The target was a pseudouridine synthase from Gammaproteobacteria, or possibly one domain of it, and the binder was a nanobody.

Target sequence: MSDVRYPALLRALQELKQQMQQQDLWSQVAPSEKALASTQPFCVDTLEFEQWLQFVMVPTFMRMMEQNLALPNQCDISPMAQHMWQQRYDTVQQQIKRIDTLISSGS

The site combined a loop running from Gln40 to Asp45, a helical patch around Trp52 and Phe61, and a stretch leading from Asp76 into the helix bearing Met80, His83 and Met84.

Starting nanobody: QVQLQESGGGSVQAGGSLRLSCVASGSTSSIIFMDWYRQAPGKQRELVAGINRAGSTNYGDFVKGRFTISRDNAKNTVYLQMDSLKPEDTAVYYCAALGSIGSFDVKNYWGHGTQVTVSS

Structure prediction before any mutation:
Amino acid sequence: MSDVRYPALLRALQELKQQMQQQDLWSQVAPSEKALASTQPFCVDTLEFEQWLQFVMVPTFMRMMEQNLALPNQCDISPMAQHMWQQRYDTVQQQIKRIDTLISSGS
Amino acid sequence: QVQLQESGGGSVQAGGSLRLSCVASGSTSSIIFMDWYRQAPGKQRELVAGINRAGSTNYGDFVKGRFTISRDNAKNTVYLQMDSLKPEDTAVYYCAALGSIGSFDVKNYWGHGTQVTVSS
């Protein structure tokens, strides 16, 4: 185990999924491979923000843990959520902030 | 590392028009969105209009087709054309940018604001 944050991150990602499901933001249909291959930050040209969370961010962290890789030491996705959703989906935005704090505490 | 400078605010009569400009400088290649927000005294800051790096636009519900955001990429400038202005549009208007600083990391940048006053 190369990063002590793994158990807490797994729990935080599960909680994010649950909140996204409750707000109808978790899709059963994946985006196309072309959409996922976007080189733009946050795939802003091809994905909705909730799609980026579900199909890019979550799988990336899960893969890092599965491959026993070091997690990043800085994460601040919350301003993106605030921009895209303003005051909507507050419980989901709270989970994103918890993930930001967890990852950034690894210094 | 992004600086934003607004211009074009001022006073007009109801029904009039104003055009706001915002010039971005610095690390402009990192910008994902450029937006206009407004804040009237005692109210929360609210989105007026935004434009992403792919050119897609979005507007606050209160705009109802009266305002148009546009961008000149060569000049790193966004514009807000405001038509059919109403006294309730009176506010400080802020240019904002949301920039990527890592795969999971973004930063807000704000201009200092420009006053728009609409008289009845």
């Amino acid at each position: 185990m190369s990063d002590v944050r793994y158990p807490a991150l797994l729990r935080a990602l599960q909680e994010l999924k649950q909140q996204m499901q409750q707000q109808d933001l978790w899709s059963q249909v994946a985006p196309s491979e072309k959409a996922l291959a976007s080189t733009q930050p946050f795939c802003v040209d091809t994905l909705e923000f909730e799609q980026w969370l579900q199909f890019v961010m979550v799988p990336t962290f899960m893969r890092m843990m599965e491959q026993n890789l070091a997690l990043p030491n800085q994460c601040d996705i919350s301003p993106m959520a605030q921009h895209m959703w303003q005051q909507r989906y507050d419980t989901v935005q709270q989970q994103i902030k918890r993930i930001d704090t967890l990852i950034s505490s690894g210094s | 590392q992004v600086q934003l400078q607004e211009s074009g605010g001022g006073s007009v009569q109801a029904g009039g028009s104003l055009r706001l400009s915002c010039v971005a400088s610095g690390s402009t290649s990192s910008i994902i969105f450029m937006d206009w927000y407004r804040q009237a005294p005692g109210k929360q800051r609210e989105l007026v209009a935004g434009i992403n790096r792919a050119g897609s636009t979005n507007y606050g519900d209160f705009v109802k087709g009266r305002f148009t955001i546009s961008r000149d990429n060569a000049k790193n400038t966004v514009y807000l054309q405001m038509d059919s202005l109403k006294p309730e549009d009176t506010a400080v208007y802020y240019c904002a940018a949301l920039g990527s600083i890592g795969s999971f990391d973004v930063k807000n940048y704000w201009g200092h604001g420009t006053q728009v006053t609409v008289s009845s």

Numbering is sequential along each chain, not by an antibody scheme. All structures and binding changes were computed, not measured. Each mutant was built on, and compared with, the best design so far, called the incumbent.

## Mutant 1

L98Y and G102R altered the binder's CDR3, where Leu98 lay against the target's Pro79, Met80 and His83, and Gly102 grazed its Phe42. On this prediction, the pair would make binding far weaker. No reliable pose emerged. Both swaps added bulk, but their effects were not separated.

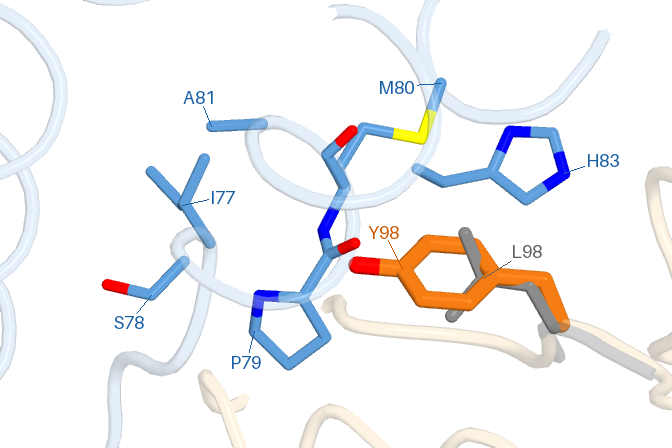
L98Y, laid onto the earlier pose near target Pro79, Met80 and His83, with the old side chain gray, the new one orange and target residues blue. Dashes in these pictures mark polar contacts in a single prediction; the description keeps to bonds found in a majority of the models.

## Mutant 2

I32N replaced a CDR1 residue touching the target's Pro41, Phe42 and Val44, while I101G replaced a CDR3 residue with no steady contact. Carrying both, the binder was predicted to bind far worse and could not be placed confidently. A polar amide may have suited that nonpolar loop poorly, or glycine may have loosened CDR3.

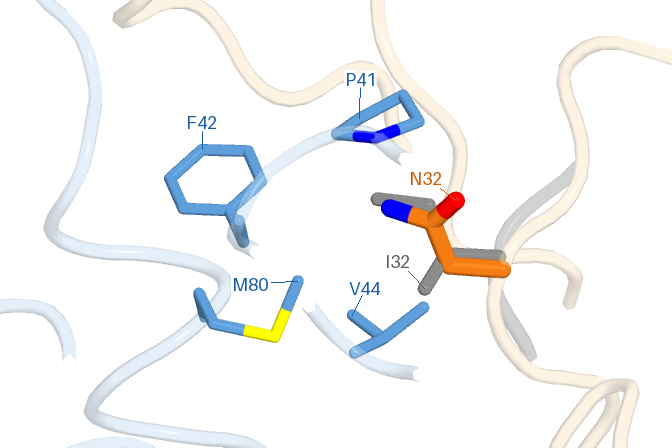
I32N beside target Pro41, Phe42 and Val44.

## Mutant 3

I32L changed the same CDR1 residue, and S100A changed a CDR3 serine resting on the target's Pro41. The predicted outcome was a gain of affinity, and this mutant became the incumbent.

Both new residues touched only Pro41. The binder's Arg53 lost its contact with that proline, and its Ala54 left the target's Asp45. Fewer contacts did not explain the gain, and neither swap could be credited alone.

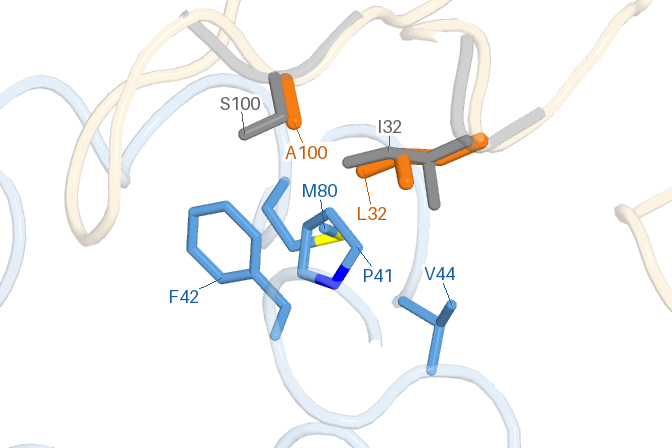
I32L and S100A with target Pro41, Phe42 and Val44.

## Mutant 4

F104M replaced the CDR3 ring nestled among the target's Trp52, Met57, Thr60, Phe61 and Ile77. Following the swap, modelled binding was reduced. Methionine kept those neighbours and the backbone hydrogen bond to the target's Asp76, so a flexible chain probably filled this partly aromatic pocket less well than a flat ring.

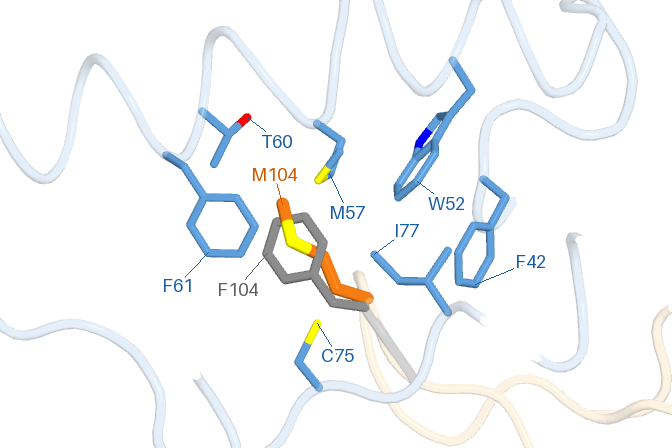
F104M among target Trp52, Met57, Thr60, Phe61 and Ile77.

## Mutant 5

G102S and V106E both fell in CDR3. Gly102 brushed the target's Phe42, while Val106 sat against Phe42, Pro79 and Met80 and shared a backbone hydrogen bond with Asp76. On this prediction, the swaps would make binding much weaker, with no dependable pose. Burying glutamate near an aspartate was a plausible cause, though the loop may also have needed its glycine.

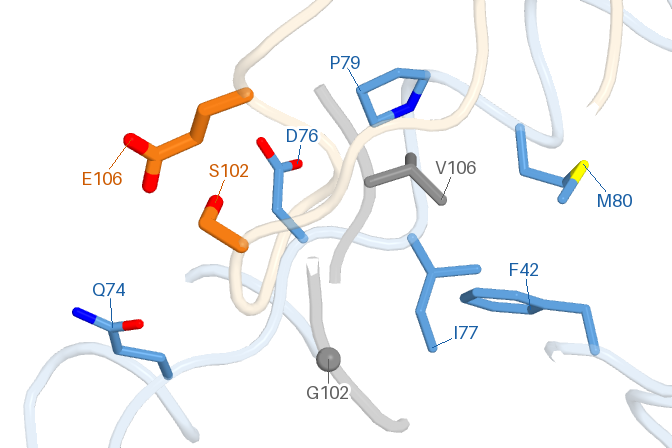
V106E and G102S, laid onto the earlier pose near target Phe42, Asp76, Pro79 and Met80.

## Mutant 6

L98Y was tried alone, at the leucine touching the target's Pro79, Met80 and His83. Carrying it, the binder was expected to bind far worse than the incumbent, and its placement was uncertain. Tyrosine was thus enough to cause a large predicted loss, perhaps because its ring was too big for the space against the helix.

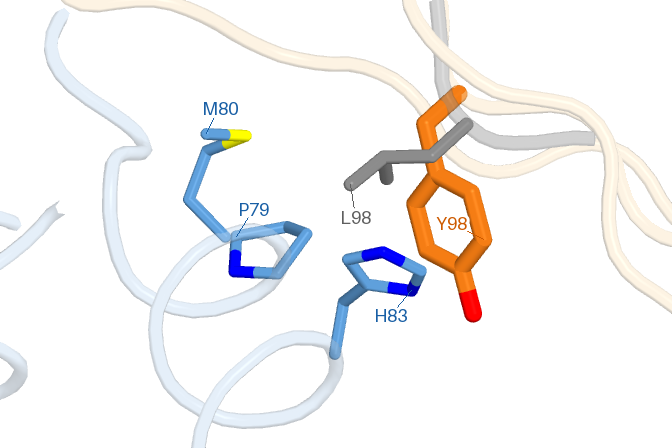
L98Y facing target Pro79, Met80 and His83.

## Mutant 7

F104I put a branched side chain in place of the ring in the target's Trp52 and Phe61 pocket. The predicted outcome was a large loss of affinity, without a trustworthy pose. Isoleucine is shorter and branches next to the backbone, so it may have underfilled the pocket or strained the loop.

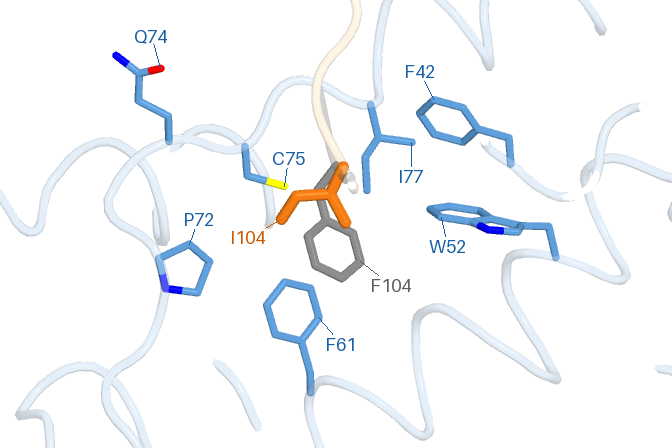
F104I near target Trp52, Phe61 and Ile77.

## Mutant 8

L98N exchanged the leucine on the target's Pro79, Met80 and His83 for a polar residue of similar size. Following this, computed binding was sharply reduced and no pose was convincing. Together with the tyrosine result, this suggested a need for both moderate size and nonpolar character.

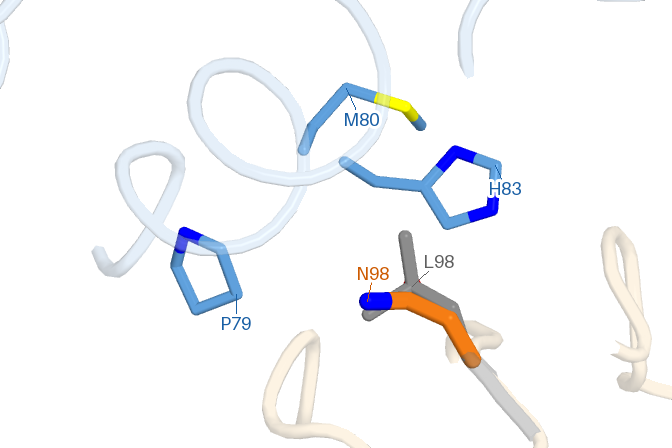
L98N, laid onto the earlier pose beside target Pro79, Met80 and His83.

## Mutant 9

A100Q and S103T enlarged two CDR3 residues. Ala100 rested on the target's Pro41, and Ser103 skimmed Phe42 and Trp52. On this prediction, the pair would make binding weaker.

Gln100 still met Pro41, and Thr103 grazed only Phe42. The binder's Leu32 gained a contact with Phe42, while its Val106 lost Met80. The extra bulk may have nudged CDR3, through either swap.

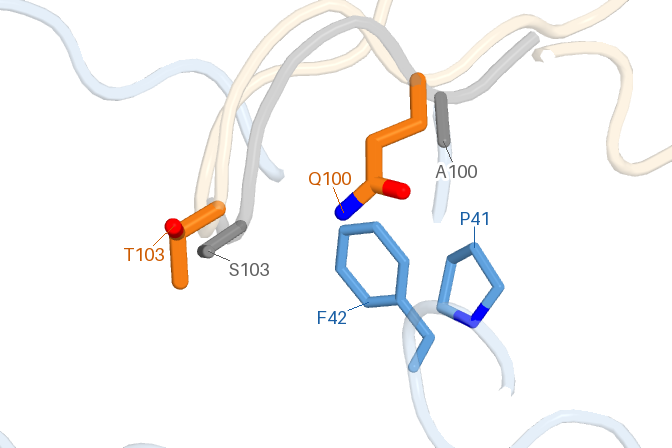
A100Q and S103T by target Pro41 and Phe42.

## Mutant 10

F104L again replaced the ring that reached the target's Trp52, Met57, Thr60, Phe61 and Ile77. Carrying leucine, the binder was predicted to bind worse than the incumbent.

Leu104 kept the backbone bond and picked up the target's Cys75, and neighbouring Asp105 met the target's Gln74, but the contacts with Met57 and Thr60 were gone. As with methionine and isoleucine, being hydrophobic was apparently no substitute for the ring's shape.

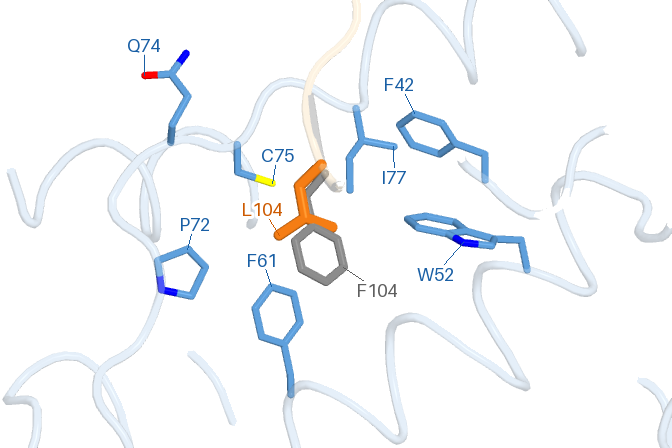
F104L with target Trp52, Phe61, Cys75 and Ile77.

## Mutant 11

R53K changed the CDR2 arginine that hydrogen-bonded to the target's Gln40. The predicted outcome was essentially unchanged affinity, and the incumbent stayed. Lysine made the same bond, suggesting that either long, positively charged donor could serve.

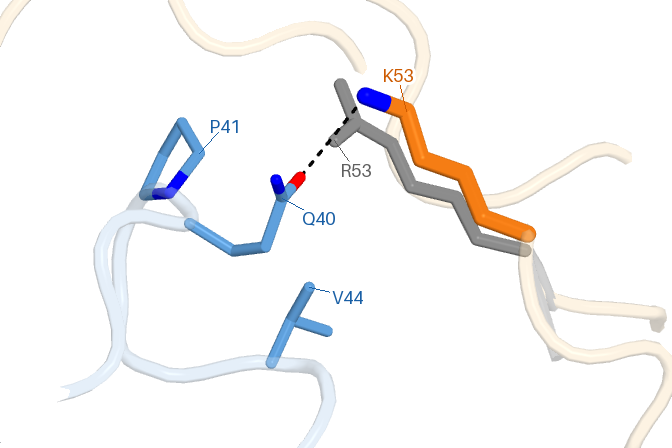
R53K near target Gln40, Pro41 and Val44.

## Mutant 12

F33L and F104Y altered two rings: Phe33 in CDR1, against the target's Met80, His83 and Met84, and Phe104 in the Trp52 pocket. Following both swaps, modelled binding was greatly reduced, and the pose was unresolved. Leucine may have covered too little of the helix, or the pocket may not have accommodated a hydroxyl; the pair left this open.

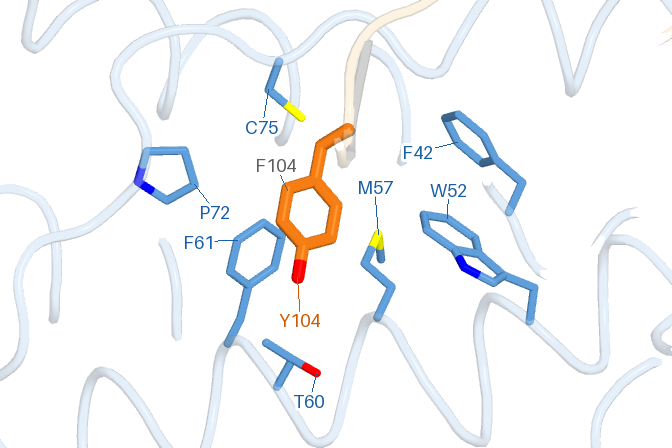
F104Y among target Trp52, Met57, Thr60 and Phe61.

## Mutant 13

F33W enlarged the CDR1 ring lying on the target's Met80, His83 and Met84. On this prediction, it would make binding far stronger, and the mutant became the incumbent.

Trp33 kept His83 and Met84 but left Met80. Meanwhile the binder's Leu32 reached the target's Phe42, and its Asn52 and Arg53 closed on Val44. The broader ring probably reseated CDR1 and CDR2 more snugly against the target's loop.

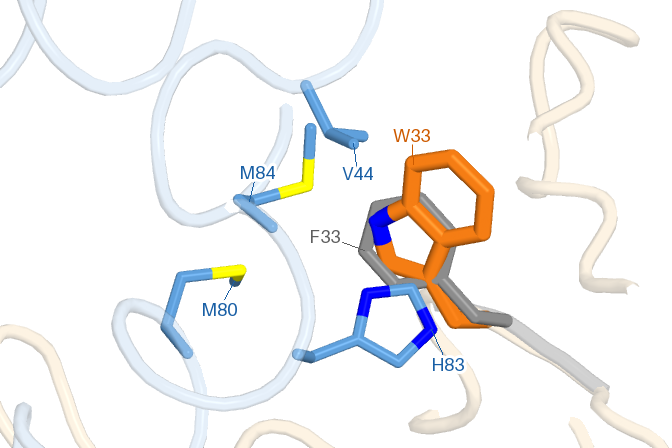
F33W with target Val44, Met80, His83 and Met84.

## Mutant 14

D35Y replaced a CDR1 aspartate that touched and hydrogen-bonded to the target's His83, and I101R replaced the CDR3 isoleucine that had no steady partner. Carrying both, the binder was predicted to bind better, and it took over as incumbent.

Tyr35 lay against His83 without the hydrogen bond, and Trp33 lost that histidine. The binder's framework residue Tyr37 now touched His83 and hydrogen-bonded to it and to the target's Gln86. Arg101 made no lasting contact. The rearrangement around His83 was a likely source of the gain, though neither swap was isolated.

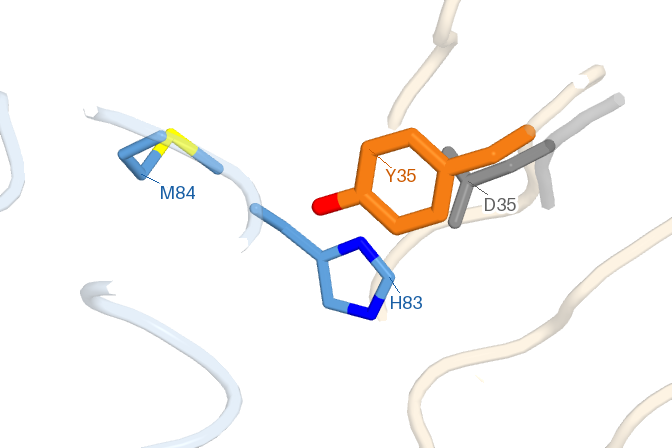
D35Y beside target His83 and Met84.

## Mutant 15

D105L removed a negative charge in CDR3 that sat close to the target's Asp76. The predicted outcome was a loss of affinity. Leu105 touched the target's Gln74 and Asp76, and the like-charge pairing was gone, so the contacts did not explain the loss. Leucine may simply have suited these polar neighbours poorly.

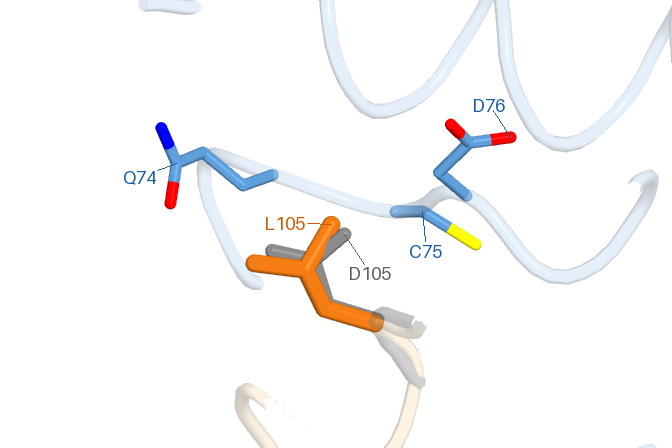
D105L next to target Gln74 and Asp76.

## Mutant 16

N108Y replaced a CDR3 asparagine that hydrogen-bonded to the target's His83. Following the swap, computed binding was heavily reduced, and no credible pose remained. Tyrosine probably could not reproduce that short-range bond and may have crowded an already well-surrounded histidine.

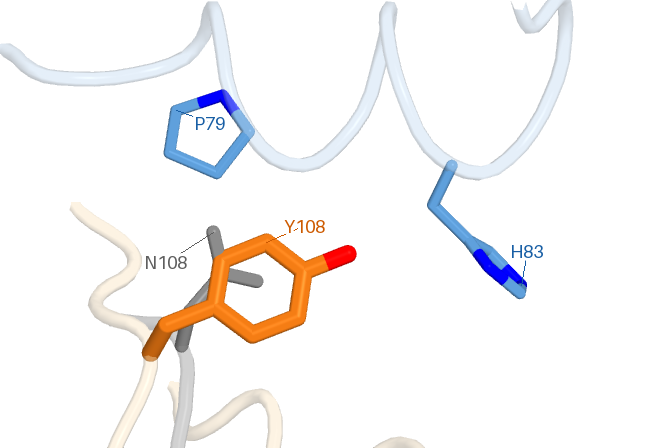
N108Y near target Pro79 and His83.

## Mutant 17

L32S shrank the CDR1 leucine covering the target's Pro41, Phe42 and Val44. On this prediction, it would make binding far weaker.

Ser32 only brushed Val44 and Met80. The binder's Asn52 and Arg53 both lost Val44, and Arg53 lost its bond to Gln40. A sizeable nonpolar residue here appeared to support CDR2's contacts too, consistent with the earlier mutant containing I32N.

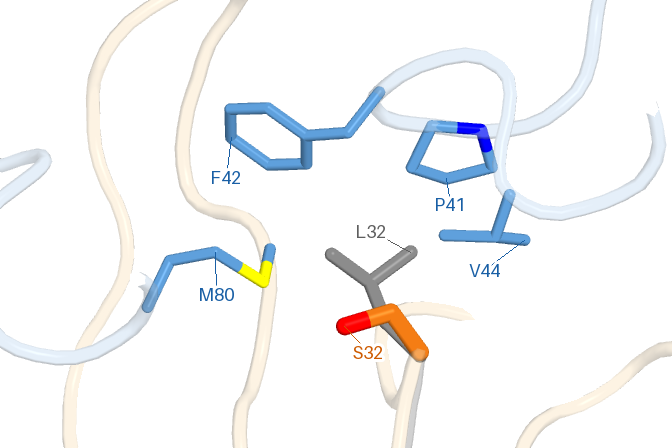
L32S with target Pro41, Phe42, Val44 and Met80.

## The resulting design

The best design was mutant 14, carrying I32L, F33W, D35Y, S100A and I101R. It was predicted to bind far better than the starting nanobody, with a confidently modelled interface.

Final nanobody: QVQLQESGGGSVQAGGSLRLSCVASGSTSSILWMYWYRQAPGKQRELVAGINRAGSTNYGDFVKGRFTISRDNAKNTVYLQMDSLKPEDTAVYYCAALGARGSFDVKNYWGHGTQVTVSS

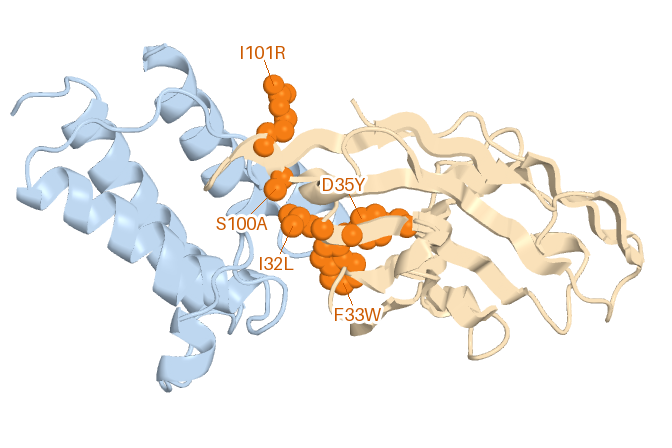
The whole final complex, with the target pale blue, the binder pale orange and side chains that differ from the start as orange spheres.

## What this target wants

The predictions favored phenylalanine at binder position 104, filling the target's Trp52 and Phe61 pocket, with the backbones of 104 and 106 bonded to Asp76. They favored leucine at 98 against the Pro79 to His83 helix, a nonpolar residue such as leucine at 32 on the Pro41 loop, and tryptophan at 33 between Val44 and Met84. The target's His83 was best met by the binder's Tyr35, Tyr37 and Asn108, while arginine or lysine at 53 served Gln40. Evidence for Tyr35, Ala100, Arg101 and Val106 came only from paired swaps.

The predictions argued against aliphatic residues or methionine at 104, tyrosine or asparagine at 98, serine at 32, tyrosine at 108, and leucine at 105 despite the nearby like charge. Less certainly, they also discouraged glutamate at 106 and added bulk at 100, 102 and 103.